Target, the DprA winged helix domain-containing protein of Rhizobium grahamii: MTRDENLRAAIIELANSKAERGKPVSLLDIGPSLVVERAFTQDEIVSALYALQADGVVRLLEGNRVLVLL

Starting antibody Fv: VH: EVQLVESGAEVVKPGASVKMSCKASGYTFTDYAMHWIKQTPGQGLEWIGAINLEKGTTSYTQKFKVKATLTSDKSSSTAYMQLSSLTSEDSAVYFCARYPLYRVNVIDYWGQGTSVTVSS VL: DIVMTQSPASLTVSLGQRATISCRASKSVFHLFLDELHWYQQRPGQPPKLLIYLASYLQSGVPARFNGSGSGTDFTLNIHPVEEEDAATYYCQHNLRTPLTFGSGTKLEIK

Computed backbone of the complex, before any changes:
Amino acid sequence: MTRDENLRAAIIELANSKAERGKPVSLLDIGPSLVVERAFTQDEIVSALYALQADGVVRLLEGNRVLVLL
Amino acid sequence: EVQLVESGAEVVKPGASVKMSCKASGYTFTDYAMHWIKQTPGQGLEWIGAINLEKGTTSYTQKFKVKATLTSDKSSSTAYMQLSSLTSEDSAVYFCARYPLYRVNVIDYWGQGTSVTVSS
Amino acid sequence: DIVMTQSPASLTVSLGQRATISCRASKSVFHLFLDELHWYQQRPGQPPKLLIYLASYLQSGVPARFNGSGSGTDFTLNIHPVEEEDAATYYCQHNLRTPLTFGSGTKLEIK
Repeated sequence: MTRDENLRAAIIELANSKAERGKPVSLLDIGPSLVVERAFTQDEIVSALYALQADGVVRLLEGNRVLVLL
Repeated sequence: EVQLVESGAEVVKPGASVKMSCKASGYTFTDYAMHWIKQTPGQGLEWIGAINLEKGTTSYTQKFKVKATLTSDKSSSTAYMQLSSLTSEDSAVYFCARYPLYRVNVIDYWGQGTSVTVSS
Repeated sequence: DIVMTQSPASLTVSLGQRATISCRASKSVFHLFLDELHWYQQRPGQPPKLLIYLASYLQSGVPARFNGSGSGTDFTLNIHPVEEEDAATYYCQHNLRTPLTFGSGTKLEIK
């Protein structure tokens, strides 16, 4: 898998591990792990989040939160 | 092992130019940017600028935009900084330092420094 | 430009005691998930070495007696217990945006 595919998968994996289906997750609950443990940059995480939203996979919510849709 | 080996000390006259090198080994050169930092005796550290070693794009502190030119050579894993129109205020130690592009963005390794002395 | 202000400019600490160094940014260095604030150690005659990144994460190979804390604009580096090899100048630094800037440094001496 490419780095971008790995990042998108990691976002979904971590979001699903932090919240029940249909409930939003704070990006502060997943972002530090993506940076420090998974070795992604903060900027590429934001780009991936916007790409996932454009694809209808997530919805970015106010208050620095994300909702997994699929 | 990661190494950044900088070129040797320079003693030059005012108005001259100098070009220093920073040869990298022990890692994938193009996965990083190279940053350059000035250290003046008795003063702190000043960021000069950086070059993306994959793309060749550069960024500079405004103060150094005319003074410094950053280049690189992928085939030799070497980054370069040229300083022009030297004055006594350019006498300093100049560090190259690597900056990961594909993990935590932080300067994580520094060369030993190149001493430049501008003397009339 | 974000100005990084360190205090004190120098301090002398007895072997085995605690050294505390402060860093204040003129604007918050928080970016998205983490504070873009880093600490470097420079021993005499050596280049700087990364100690702590993202305010509180210890760089590989750095002893656990180094501890970083703080958020936003106010950050602290603690060294406890202080050992002889810790005699150095310490710098905080941000990379939230260009230009990257460093604190003016704090010289630690061991008595």

Binder residues carry the prefix H: or L: for the heavy or light chain, numbered sequentially along each, and unprefixed residues belong to the target. The site is mostly helical, with a largely nonpolar patch (L27, L28, G31, P32, V35, V36, I45, V46) beside the polar Q42 and D43. Initially, CDR-L1 covers much of this surface, CDR-L2 meets V36, and CDR-H3 reaches R3, V35 and the loop residue A39.

All structures and binding outcomes here are computed predictions, not measurements. Each candidate is built from and compared with the reference, the best design so far.

## Candidate 1: H:102 and L:96

H:Y102->R in CDR-H3 with L:L96->K in CDR-L3 gives a predicted gain. The arginine keeps the tyrosine's backbone hydrogen bond to R3, and neither residue at L:96 steadily touches the target. Both substitutions add positive charge, but the contacts do not explain the gain. The pair is carried forward.

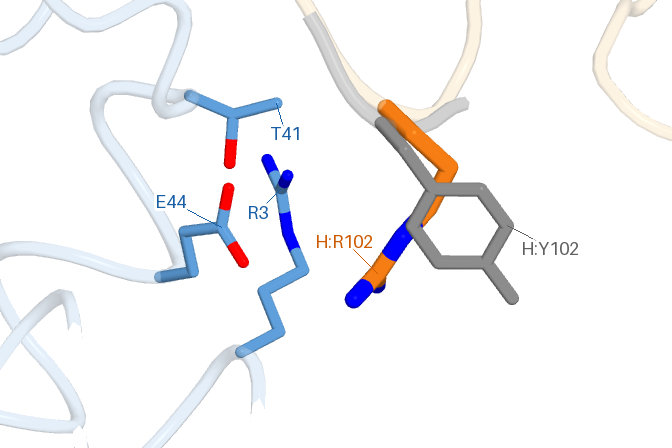
H:Y102->R near R3, T41 and E44, with the old side chain gray, the new one orange and target residues blue. Throughout, dashed lines are the polar contacts of just the one model drawn; the discussion ignores those that don't recur across predictions.

## Candidate 2: L:30 and L:33

L:F30->W and L:F33->I, both in CDR-L1, score far below the reference, and no reliable complex emerges. In the reference, L:F30 rests on L28, while L:F33 lies against L27, G31, P32, Q42, I45 and V46. A branched isoleucine may fill that space poorly, or tryptophan may crowd L28; the effects cannot be separated. Neither is kept.

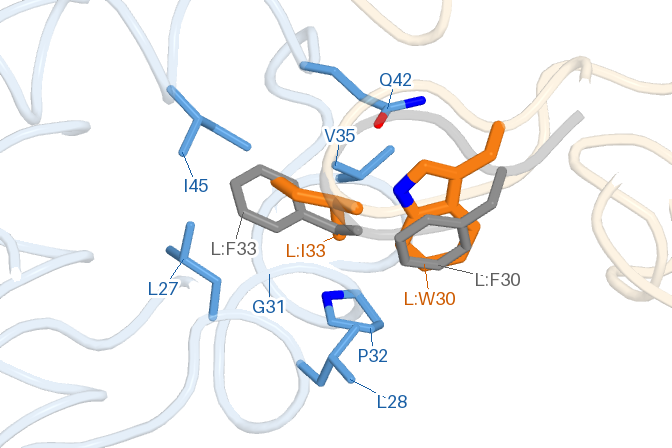
L:F30->W and L:F33->I with L27, L28, G31, P32, Q42 and I45.

## Candidate 3: H:105 and L:31

The combination of H:N105->Q and L:H31->Y outperforms the reference in silico. Asparagine only grazes T41, whereas the longer glutamine packs against it. Histidine in this reference offers only a backbone hydrogen bond to Q42; tyrosine keeps it, packs against Q42 and D43, and hydrogen-bonds to D43. Either change could account for the gain, and both enter the reference.

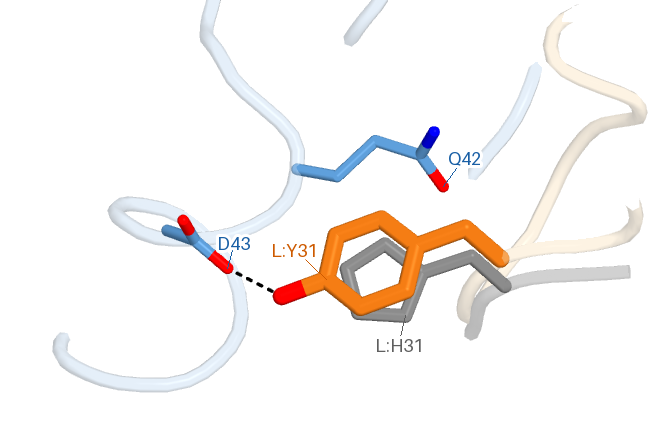
L:H31->Y beside Q42 and D43.

## Candidate 4: L:54

L:L54->F in CDR-L2 is superior by the score. Leucine scarcely reaches V35 and V36, while phenylalanine settles against V35, and its broader nonpolar face probably covers the valine better. L:L34 also gains packing against Q42, although H:V104 loses its hold on V35. The substitution is retained.

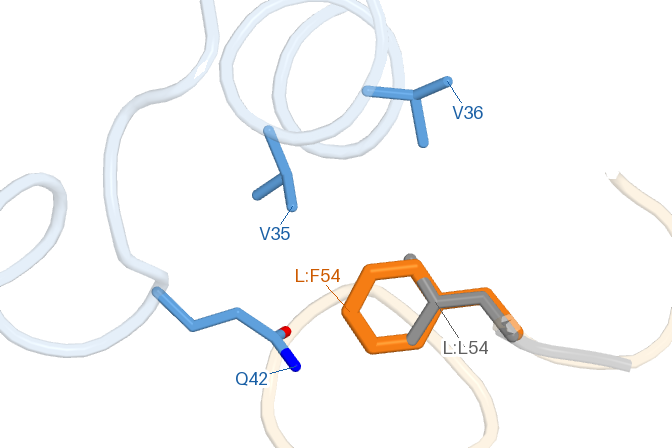
L:L54->F with V35, V36 and Q42.

## Candidate 5: L:31 and L:54

Pairing L:Y31->N with L:F54->Y produces a large predicted loss. Asparagine still contacts Q42 but no longer D43. Along the same loop, L:F33 loses V46, and L:L34 loses its packing and backbone hydrogen bond to Q42. Since L:Y54 packs against both V35 and V36, the shortened L:31 is the likelier cause, though it is not isolated here. The reference stands.

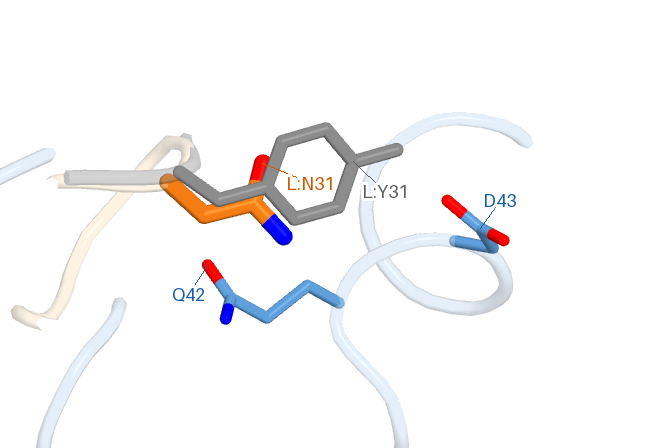
L:Y31->N beside Q42 and D43.

## Candidate 6: L:33

L:F33->M scores about level with the reference. Methionine preserves the backbone hydrogen bond to Q42 and the packing against L27, G31, Q42 and I45, while giving up P32 and V46. A long, flexible, nonpolar side chain can apparently stand in for the ring. With no advantage predicted, phenylalanine stays.

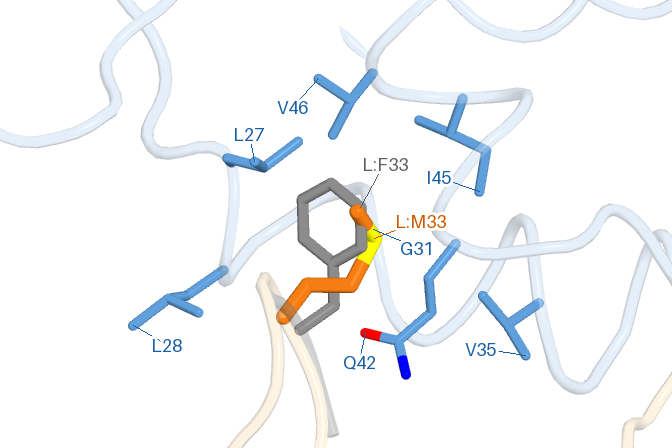
L:F33->M among L27, G31, Q42, I45 and V46.

## Candidate 7: H:103 and L:53

With H:R103->K and the framework substitution L:Y53->V, the prediction is essentially unchanged. Lysine, like arginine, only brushes R3, A39 and T41, and valine gives up the tyrosine's marginal contact with V36. Elsewhere, H:V104 gains packing against A39 and L:L34 loses it against Q42. Both substituted positions seem peripheral, and neither change is adopted.

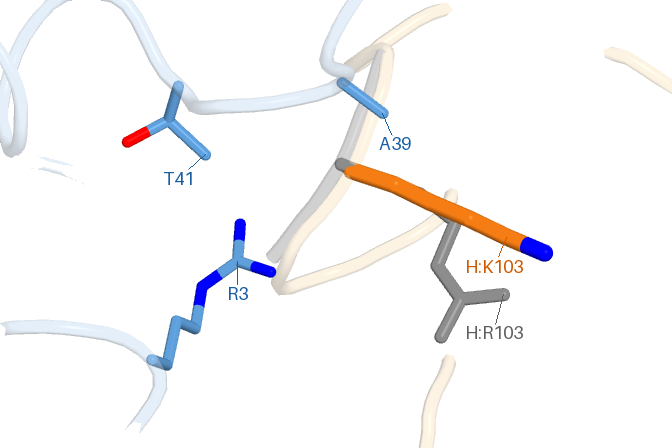
H:R103->K near R3, A39 and T41.

## Candidate 8: H:103 and L:36

The candidate carrying H:R103->V and L:E36->L underperforms in silico. Valine packs against A39 more closely than arginine does, but leucine cannot reproduce the glutamate's hydrogen bond to Q42, and L:F33 slips from V46. Depriving the Q42 amide of a polar partner is a plausible cause, although removing the charge at H:103 may also matter. Both are discarded.

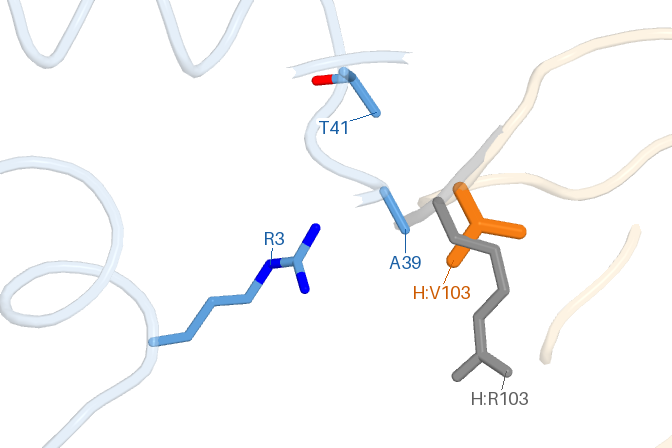
H:R103->V near R3, A39 and T41.

## Candidate 9: L:31

On its own, L:Y31->I is markedly inferior by the score. Isoleucine keeps the backbone hydrogen bond and packing at Q42 but has no contact with D43. As in candidate 5, L:F33 loses V46 and L:L34 disengages from Q42. This suggests that tyrosine, by reaching D43, helps seat the whole loop, and it remains in place.

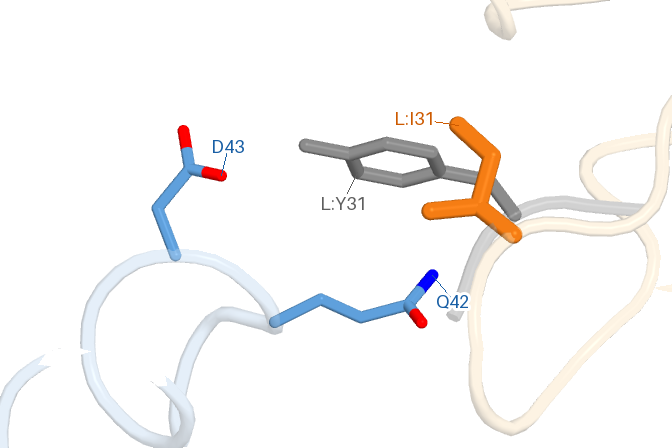
L:Y31->I beside Q42 and D43.

## Candidate 10: L:33 and L:54

A large predicted loss follows L:F33->S with L:F54->W, and the binder cannot be placed with confidence. Serine is small and polar, so it would probably leave bare the surface around L27, G31 and I45 that phenylalanine or methionine covers. Tryptophan may also be too bulky beside V35. The pair is dropped without either being singled out.

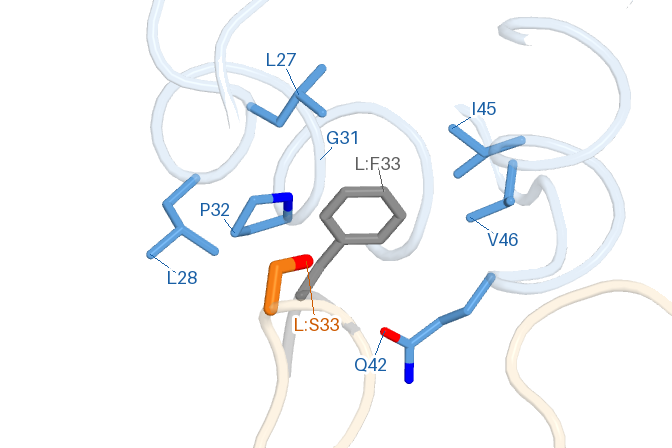
L:F33->S, laid onto the reference pose, with L27, G31, P32, Q42, I45 and V46.

## Candidate 11: H:52 and L:98

H:N52->D in CDR-H2 and L:T98->E in CDR-L3 together score above the reference. Neither position has a steady target contact before or after, so the interface offers no explanation. The added negative charges might act through longer-range electrostatics or loop conformation, but this is conjecture. Both are carried forward.

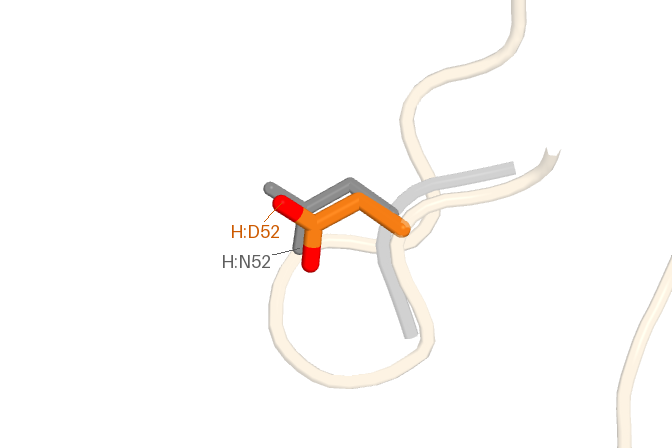
H:N52->D, with no target residue close enough to be drawn.

## Candidate 12: L:31

L:Y31->L underperforms by a wide margin in silico. Leucine retains only the backbone hydrogen bond to Q42, and the contacts of L:F33 with V46 and L:L34 with Q42 disappear again. Asparagine, isoleucine and leucine all miss D43, which suggests that neither polarity nor nonpolar bulk suffices without tyrosine's reach and hydroxyl. The reference is unchanged.

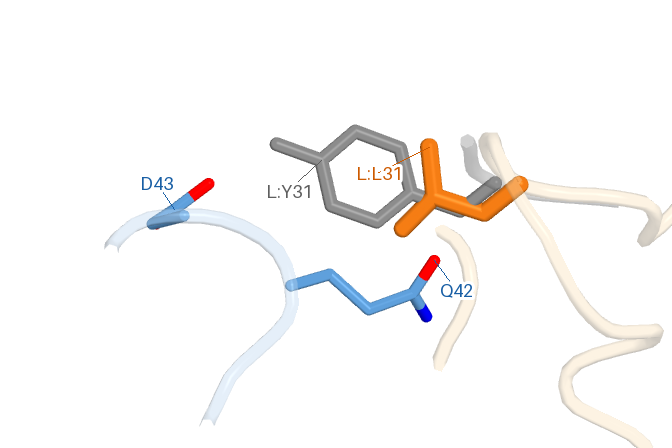
L:Y31->L beside Q42 and D43.

## Candidate 13: H:103 and L:34

H:R103->N combined with L:L34->S scores far below the reference and yields no dependable pose. In this reference, H:R103 lies against A39, while L:L34 packs against P32, V35 and Q42 and makes a backbone hydrogen bond to Q42. Serine could keep the bond but hardly the packing, making it the more likely, though unproven, cause. Neither substitution is kept.

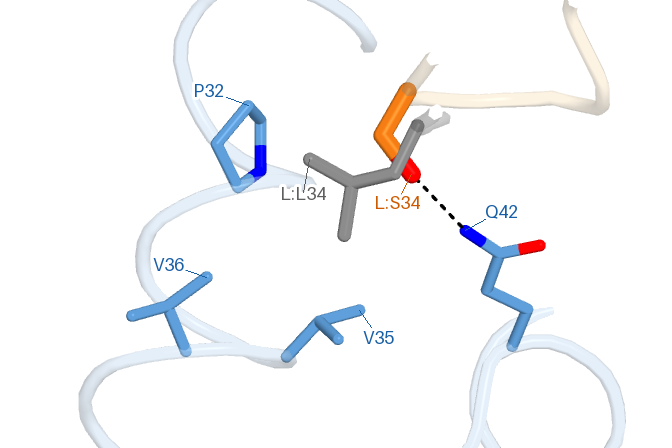
L:L34->S with P32, V35, V36 and Q42.

## Candidate 14: H:104 and H:105

Two CDR-H3 substitutions, H:V104->I and H:Q105->Y, bring a predicted loss. Isoleucine skims V35 and V36 just as valine does, and tyrosine packs against T41 as glutamine does. The added bulk buys no new contact, and the cause of the loss is not evident. Both are set aside.

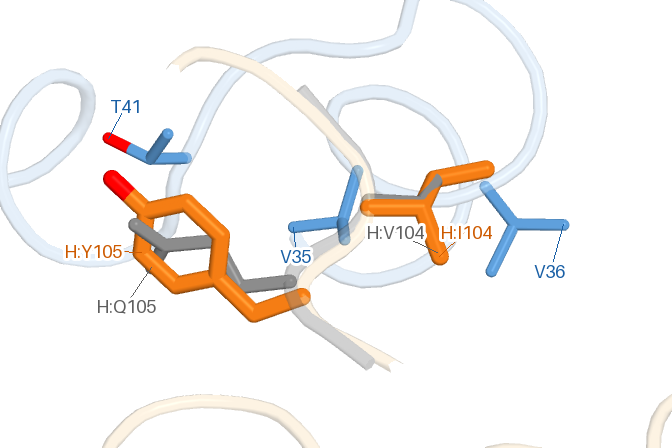
H:V104->I and H:Q105->Y with V35, V36 and T41.

## Candidate 15: L:31 and L:57

L:Y31->P with L:Y57->F is far inferior by the score, leaving the pose uncertain. Proline cannot supply tyrosine's hydrogen bond to D43, and it also restricts a backbone that bonds to Q42. Phenylalanine retains the ring with which L:Y57 meets V36, so proline is the stronger suspect, in line with the other replacements of L:Y31. The reference is retained.

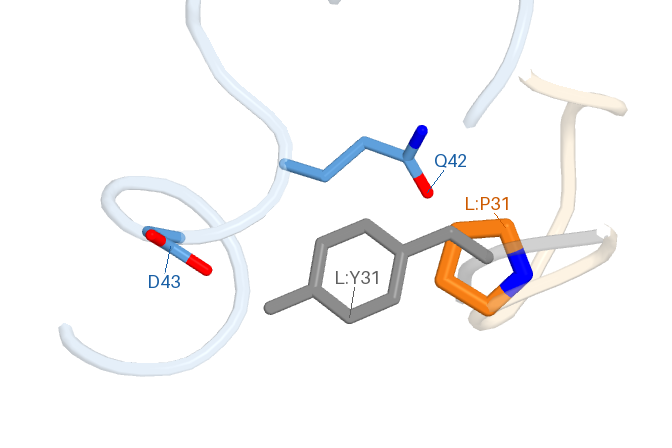
L:Y31->P beside Q42 and D43.

## Candidate 16: L:32

L:L32->Q makes no appreciable difference in silico. Glutamine packs against Q42 and V46 as leucine does, while L:F54 loses contact with V36. The position seems to accept a polar side chain of similar size, but leucine stays.

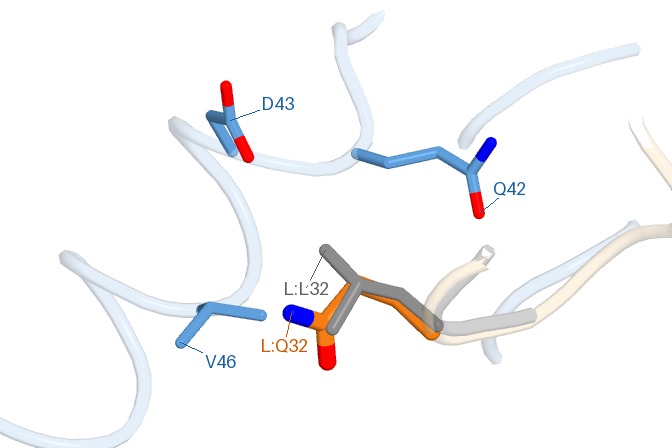
L:L32->Q with Q42, D43 and V46.

## The resulting design

Candidate 11 is the best overall, scoring far above the start with a confidently predicted interface. It carries H:N52->D, H:Y102->R, H:N105->Q, L:H31->Y, L:L54->F, L:L96->K and L:T98->E.

Final sequence: VH: EVQLVESGAEVVKPGASVKMSCKASGYTFTDYAMHWIKQTPGQGLEWIGAIDLEKGTTSYTQKFKVKATLTSDKSSSTAYMQLSSLTSEDSAVYFCARYPLRRVQVIDYWGQGTSVTVSS VL: DIVMTQSPASLTVSLGQRATISCRASKSVFYLFLDELHWYQQRPGQPPKLLIYFASYLQSGVPARFNGSGSGTDFTLNIHPVEEEDAATYYCQHNKREPLTFGSGTKLEIK

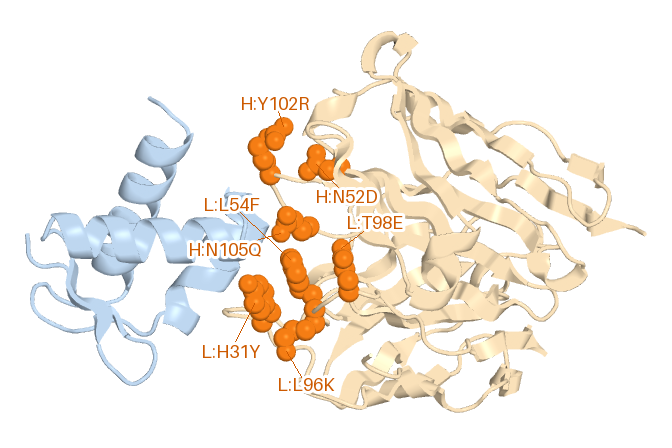
The final complex, with the target pale blue, the binder pale orange and side chains that differ from the start as orange spheres.

The predictions favor an interface carried by CDR-L1 and centered on Q42, which hydrogen-bonds to the backbone at L:31, L:33 and L:34 and to L:E36. The clearest preference is for tyrosine at L:31, which reaches D43. L:33 suits a large nonpolar side chain, phenylalanine or methionine, over L27, G31 and I45. Leucine at L:34 and glutamate at L:36 appear worth keeping, although each is replaced only in a pair, whereas L:32 accepts leucine or glutamine.

Around this core, phenylalanine is preferred to leucine at L:54, joining L:Y57 on the V35 and V36 surface. H:R102 and H:Q105 hold the edge at R3 and T41, without either being shown to help alone. The predictions disfavor short, aliphatic or proline replacements for L:Y31 and, less certainly, serine at L:33 or L:34, a nonpolar L:36, and added bulk at H:104 and H:105.